Interviewer: The target is DNA primase from Azospirillum thermophilum.

Target sequence: MPSPRPVSFDRVNAAALAALPAILARLFPAGKREGAEFVIGNLNGDPGRSLRVSYRKGCWRDFSADIGGADPVSLVAAKERVSQIEAARLLGRMLGVDHG

Starting binder: MDLEDLTDEDLREIARELKRNYEEYKRAGVEPSEILKALAMDFITLLRKRFDRTPGFSRFFKREGNSYYLFTPSGSVLFFGIDENGEIEFSLR

The two are predicted to dock like this:
Amino acid sequence: MPSPRPVSFDRVNAAALAALPAILARLFPAGKREGAEFVIGNLNGDPGRSLRVSYRKGCWRDFSADIGGADPVSLVAAKERVSQIEAARLLGRMLGVDHG
Amino acid sequence: MDLEDLTDEDLREIARELKRNYEEYKRAGVEPSEILKALAMDFITLLRKRFDRTPGFSRFFKREGNSYYLFTPSGSVLFFGIDENGEIEFSLR
């Protein structure tokens, strides 16, 4: 029986970035693509334009609430109000990988 | 609730939660440099849970090398950082 791999936020973020359009559509059904960015109103998923996510970098910012992060793990943690490791595990389940 | 309403006991509770998260990161095999960054983000999440609004915590939150500091308006300082053995220290000063 193989041992579980150590959790690596860099590895989870890289995997999430590779599948970011599908992840964002699942997390924020009311969101829209605007060029190089995904756009939604806020972390609760309401329609609007204040929260933006870079498809290329995975960084994000809500310009109305003045909160942001550098990567998809931080986005999930902010949306779900959970720890970084909890967010990484949620992303792992979403991506079909077992990192936690 | 305002940031100035935080008491030393609130900071101790936050430190205890961060320490529990730290132990979980160690059990999960997370690299020490990633742990420190994750704990800094966890701290922001814990502060957000105590306030209904998005506060300007970044002006009170400062990194110096392998250490992170929170200065409260009441004058308390929560410190955490990686020591030379790769372990994370927590203190309230």

Designer: All structures and binding effects here are computed and would need confirming by experiment.

Interviewer: What does Arg20Glu + Ala38His + Met41Asn do to the binder?

Designer: It comes out ahead in the prediction and becomes the incumbent. In the second helix, His38 still lies against target Phe9 and Gln84, and Asn41 against Gln84, while position 20 stays clear. More polar side chains may suit that glutamine, but no mutation is isolated. Binder Tyr25 gains a hydrogen bond to target Ile85's backbone, while binder Glu34 loses hold of Phe9.

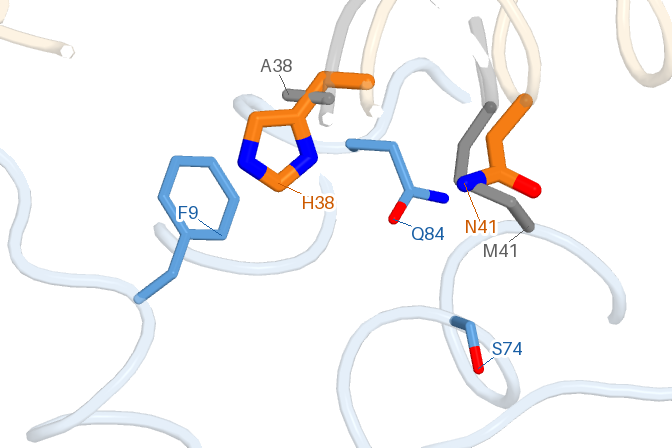
Ala38His and Met41Asn by target Phe9, Ser74 and Gln84, with old side chains gray, new ones orange and target residues blue. Each close-up shows one of several predicted models, with close polar atoms joined by dashes; the text goes by what most predictions agree on, which may be fewer bonds.

Interviewer: And Glu20Arg + Glu24Phe + His38Ala?

Designer: A far weaker binder is expected, with no reliable placement on the target. Besides two reversions, it removes the first helix's Glu24, which rests on target Ile85 and forms a salt bridge with Arg89. Phenylalanine cannot pair with that charge.

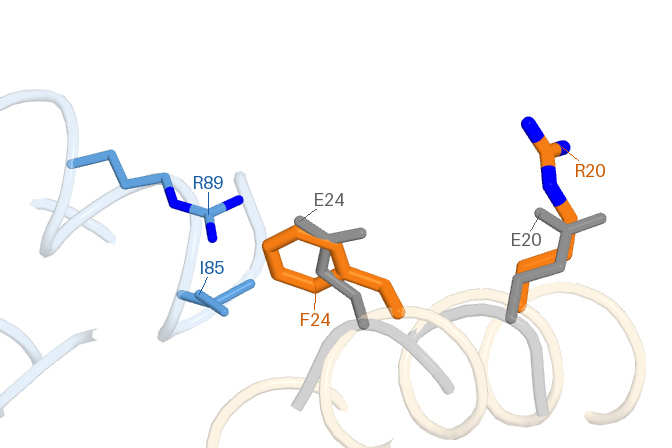
Glu24Phe and Glu20Arg, overlaid on the earlier pose, with target Ile85 and Arg89.

Interviewer: What about Glu24Asp + Arg27Leu + Lys49Glu?

Designer: It falls behind in the prediction. Asp24 keeps the salt bridge, and Leu27 settles against target Pro4. In the second helix, Lys49 lies along target Arg81, whereas Glu49 only grazes it despite the opposite charge. That lost packing may matter.

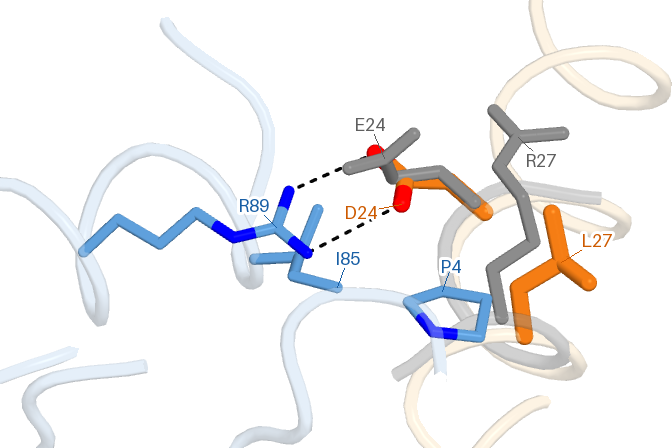
Glu24Asp and Arg27Leu with target Pro4, Ile85 and Arg89.

Interviewer: Glu24Arg + Val30Pro + His38Gly?

Designer: The combination is computed to be highly unfavorable, and its docking is uncertain. Arg24 would face target Arg89 with like charge, while the other mutations alter both a loop valine and the histidine covering target Phe9.

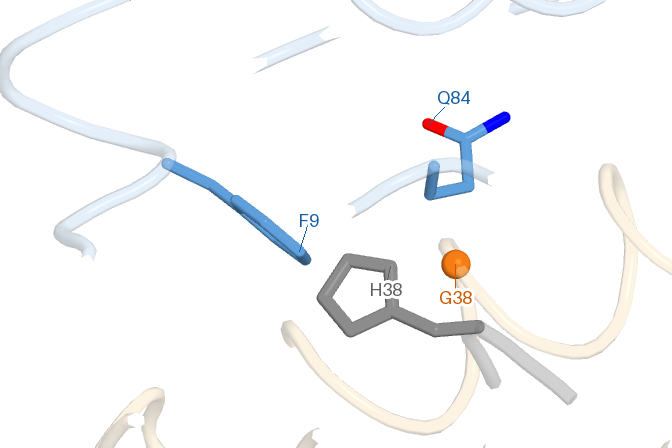
His38Gly with target Phe9 and Gln84.

Interviewer: How does Glu24Pro + Arg48Thr + Lys49Glu fare?

Designer: It comes out far behind in the prediction, without a dependable pose. Proline removes the acid and probably strains the first helix. Threonine is likely too short to replace the second helix's Arg48, which reaches target Ile67 and hydrogen-bonds to Ala78's backbone.

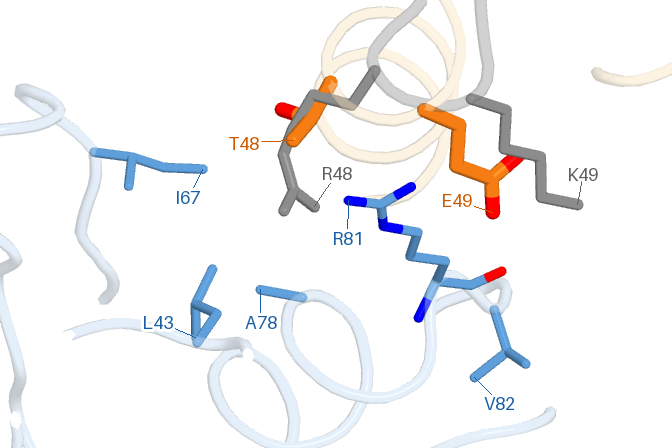
Arg48Thr and Lys49Glu, overlaid on the earlier pose, with target Ile67, Ala78 and Arg81.

Interviewer: Next, Asn21Leu + Glu24Tyr + Ala28Met?

Designer: This first-helix mutant is expected to bind much more weakly, and no trustworthy complex emerges. Binder Ala28 sits against target Val7, their backbones hydrogen-bonded, so methionine may crowd it. The acid at 24 also goes.

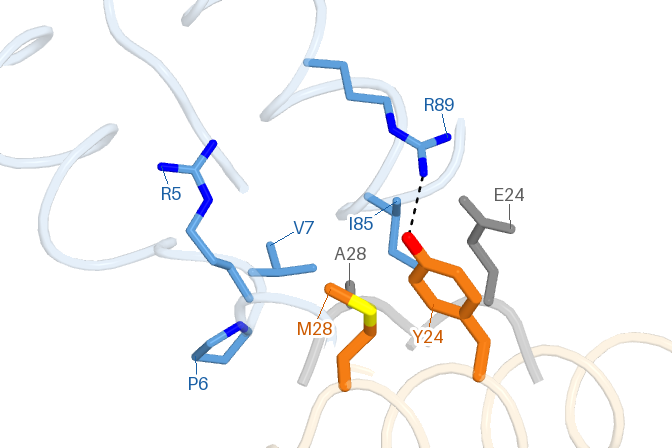
Ala28Met and Glu24Tyr with target Pro6, Val7, Ile85 and Arg89.

Interviewer: And Glu24Asp + Val30Ala + Arg48Gln?

Designer: The prediction puts it well behind. Every side chain shortens: Asp24 loses the salt bridge this time, Ala30 leaves target Phe9, and Gln48 merely brushes target Ile67 and Ala78, dropping the hydrogen bond.

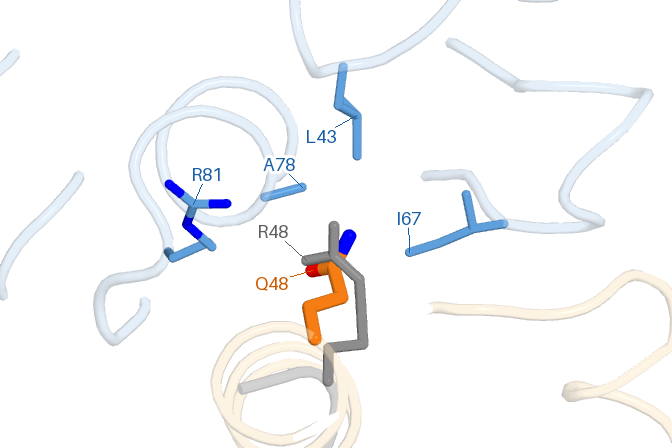
Arg48Gln with target Leu43, Ile67, Ala78 and Arg81.

Interviewer: Arg27Ser + His38Leu + Lys49Val?

Designer: It is computed to be very unfavorable, with no convincing pose. Leucine lacks histidine's ring and polarity beside target Phe9 and Gln84, and valine lacks lysine's reach toward target Arg81. Either could contribute.

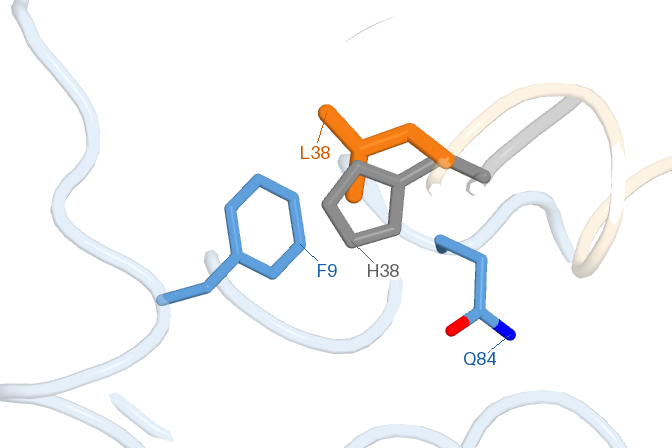
His38Leu, overlaid on the earlier pose, with target Phe9 and Gln84.

Interviewer: What of Ala15Met + Asp52Pro + Pro55Ala + Tyr69Phe?

Designer: This is expected to be a stronger binder, and all four carry forward. Only Ala55, in the loop after the second helix, touches the target, newly meeting Ala65. Moving the proline may reshape that loop, though the contacts cannot assign credit.

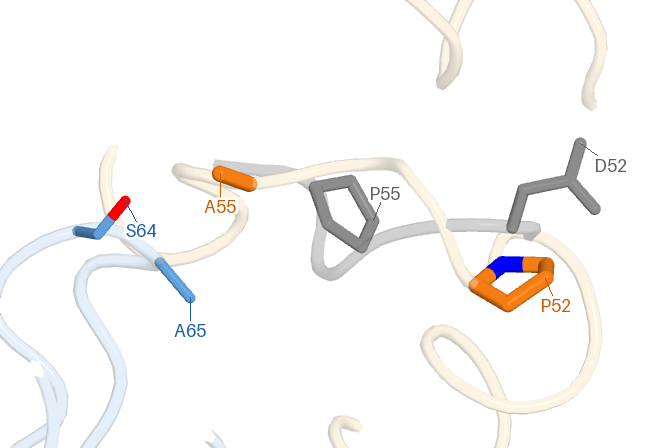
Pro55Ala and Asp52Pro with target Ser64 and Ala65.

Interviewer: Then Glu24Gln + Asp42Pro + Ile44Lys + Arg48His?

Designer: Predicted binding is far weaker, and the placement is unreliable. Binder Asp42 hydrogen-bonds to target Gln84's backbone; proline forfeits that and may kink the second helix. Lys44 would bring charge near hydrophobic target Ile67, and both Glu24 and Arg48 disappear.

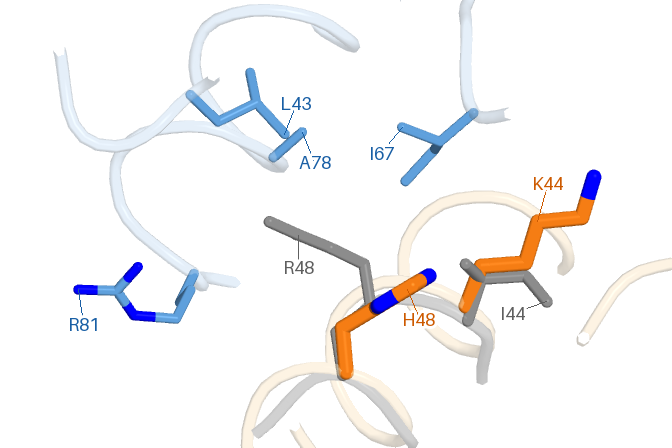
Arg48His and Ile44Lys, overlaid on the earlier pose, with target Ile67, Ala78 and Arg81.

Interviewer: Glu31Ser + Thr45Val + Arg59Lys?

Designer: It comes out level in the prediction, so the incumbent stays. The two loop positions are off the interface. In the second helix, Val45 keeps threonine's contact with target Arg81 but not Val82. Binder Asp42 gains a hydrogen bond to target Gln84, while binder Tyr25 and Arg48 lose bonds to the target backbone.

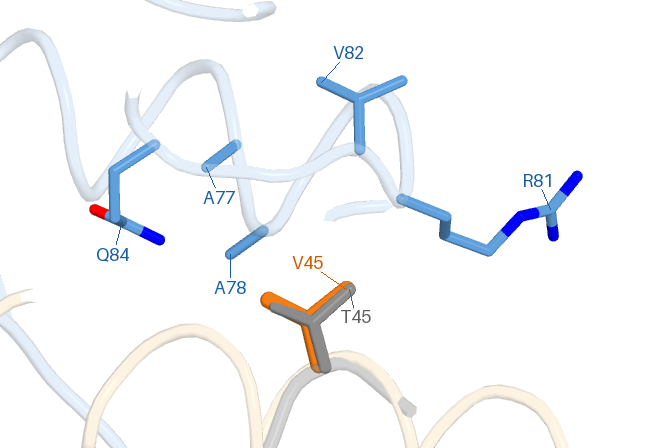
Thr45Val with target Ala77, Arg81, Val82 and Gln84.

Interviewer: And Glu17Ala + Glu31Ser + Thr45Val?

Designer: The computed effect is neutral, and nothing is kept. Position 17 is also clear of the target. Binder Asp42 again gains its bond and Arg48 loses its own, perhaps an even trade.

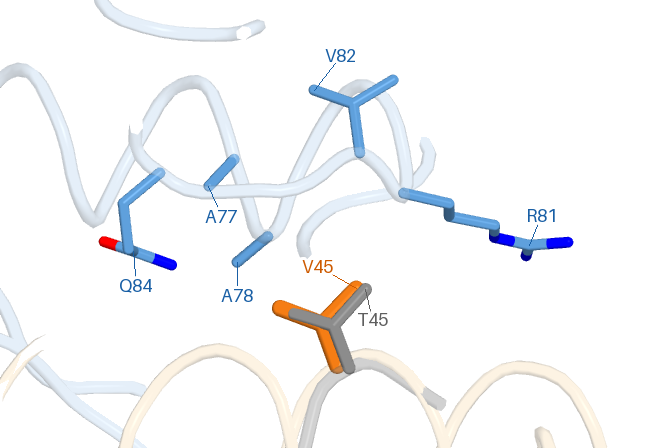
Thr45Val with target Ala78, Arg81, Val82 and Gln84.

Interviewer: How about Glu24Asp + Tyr25Phe + Arg48Met?

Designer: A weaker binder is expected. Phe25, in the first helix, still covers target Phe9 and Ile85 but has no hydroxyl for the backbone of Gln84 and Ile85. Met48 keeps target Ile67 without bonding to Ala78, and Asp24 loses the salt bridge. New bonds from binder His38 and Asn41 to Gln84 apparently cannot compensate.

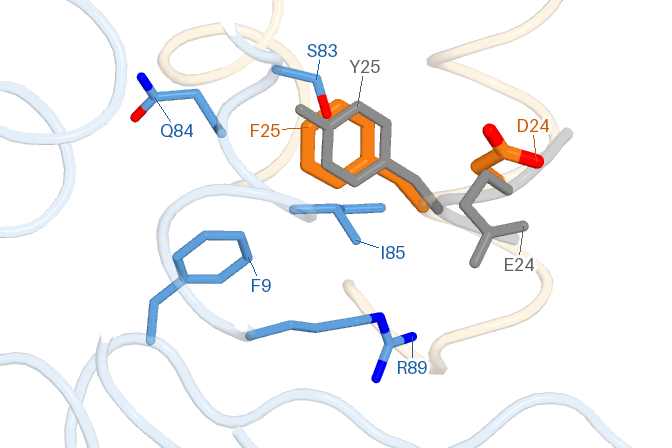
Tyr25Phe and Glu24Asp with target Phe9, Gln84, Ile85 and Arg89.

Interviewer: Phe43Val + Thr45Val + Leu47Ile?

Designer: This second-helix set is computed to be favorable and becomes the incumbent. Val45 keeps target Arg81 and Val82 and adds Ala77, a largely nonpolar setting. Binder Arg48 now reaches target Leu43, and Asp42 gains its bond to Gln84. Since Thr45Val brought no gain in other company, positions 43 and 47 may help by adjusting the helix, though neither touches the target.

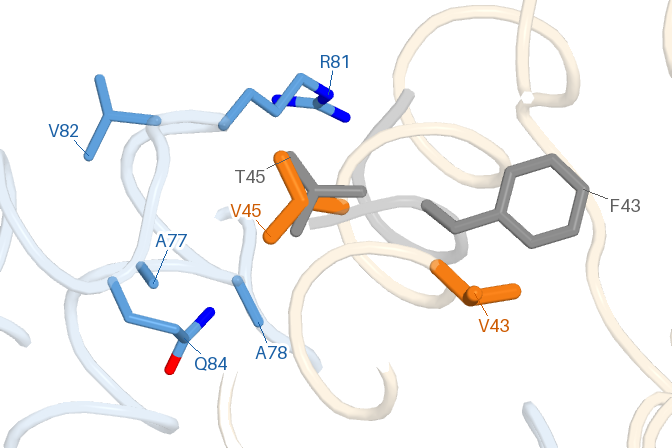
Thr45Val and Phe43Val with target Ala77, Arg81 and Val82.

Interviewer: What does Tyr25Leu + Thr54Ser + Ala55Val give?

Designer: It comes out behind in the prediction. Leu25 retains target Phe9 and Ile85 but loses Gln84. Val55 rests more firmly on target Ala65, yet Ser54 drops threonine's bond to that backbone, and binder Phe57 loses its backbone bond to target Asp66. Packing alone seems a poor substitute.

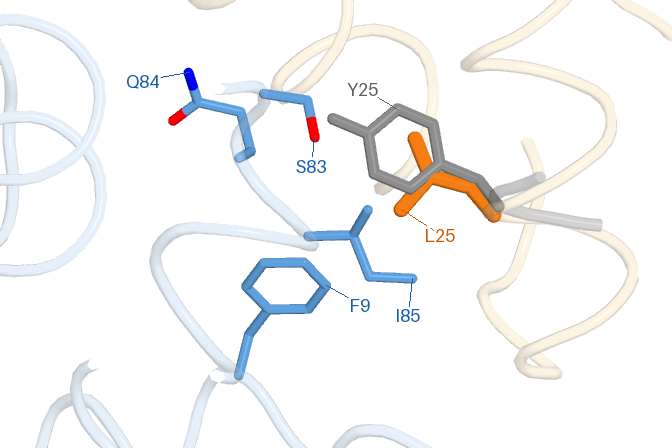
Tyr25Leu with target Phe9, Gln84 and Ile85.

Interviewer: Glu24Gln + Tyr25Asn + Lys49Arg + Ala55Ile?

Designer: It is expected to be a much weaker binder. Neutral Gln24 loses the salt bridge, and small Asn25 abandons target Phe9 and Gln84. Arg49 adds a bond to target Arg81's backbone, but the binder loop releases its bonds to target Ala65 and Asp66, possibly displaced by the bulkier Ile55.

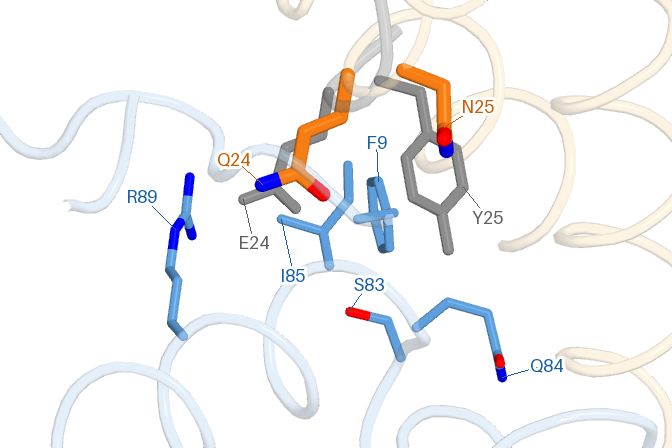
Tyr25Asn and Glu24Gln with target Phe9, Gln84, Ile85 and Arg89.

Interviewer: And Glu24Tyr + Arg27Met + Phe57Met?

Designer: The prediction leaves it far behind. Met57 preserves the loop's contacts with target Asp66 and Ile67, and position 27 stays clear. Tyr24 offers target Arg89 a hydrogen bond instead of a salt bridge, and binder Tyr25 loses its bond to target Gln84, which may explain the drop.

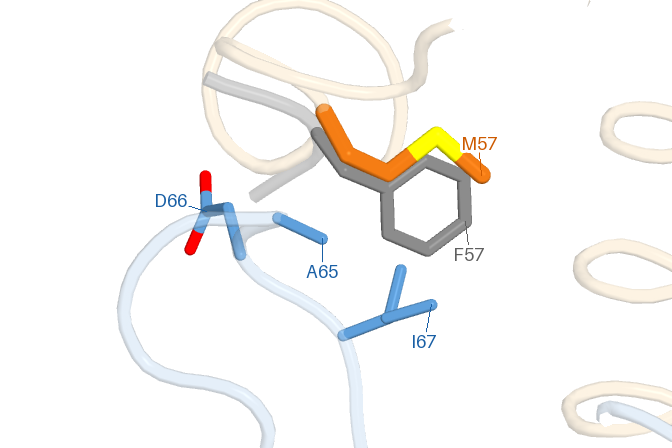
Phe57Met with target Ala65, Asp66 and Ile67.

Interviewer: Which design is best overall?

Designer: The incumbent that adds Phe43Val + Thr45Val + Leu47Ile to the two earlier retained sets. It is expected to be a far stronger binder than the start, with a confidently modelled interface.

Final binder: MDLEDLTDEDLREIMRELKENYEEYKRAGVEPSEILKHLANDVIVLIRKRFPRTAGFSRFFKREGNSYFLFTPSGSVLFFGIDENGEIEFSLR

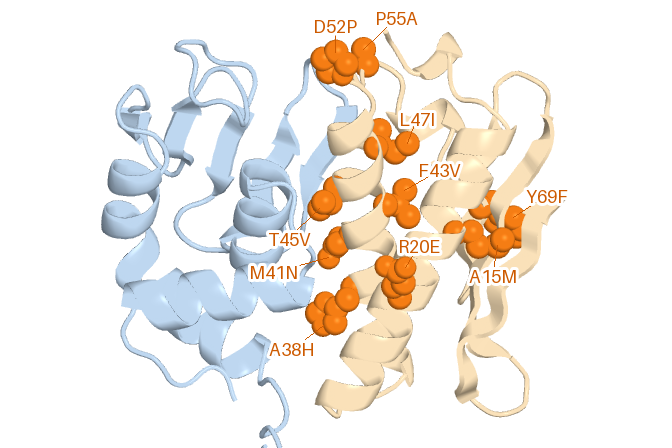
The final complex, target pale blue and binder pale orange, with side chains changed from the start as orange spheres.

Interviewer: What does this target want from a binder?

Designer: The predictions favor glutamate at 24 for target Arg89, tyrosine at 25 to cover target Phe9 and Ile85 while bonding to Gln84, and small Ala28 by target Val7. The binder's second helix does best with polar His38, Asn41 and Asp42 around Gln84, nonpolar Ile44 and Val45 by target Ile67 and Val82, and long Arg48 and Lys49 beside target Arg81, despite the like charge. Binder Thr54, Phe57 and Ser58 hydrogen-bond along target Ala65 and Asp66.

The predictions argue against replacing Glu24, shortening positions 48 and 49, adding helical prolines, or trading hydrogen bonds for hydrophobic bulk. Mutations always came in groups, so each single-position preference remains an inference.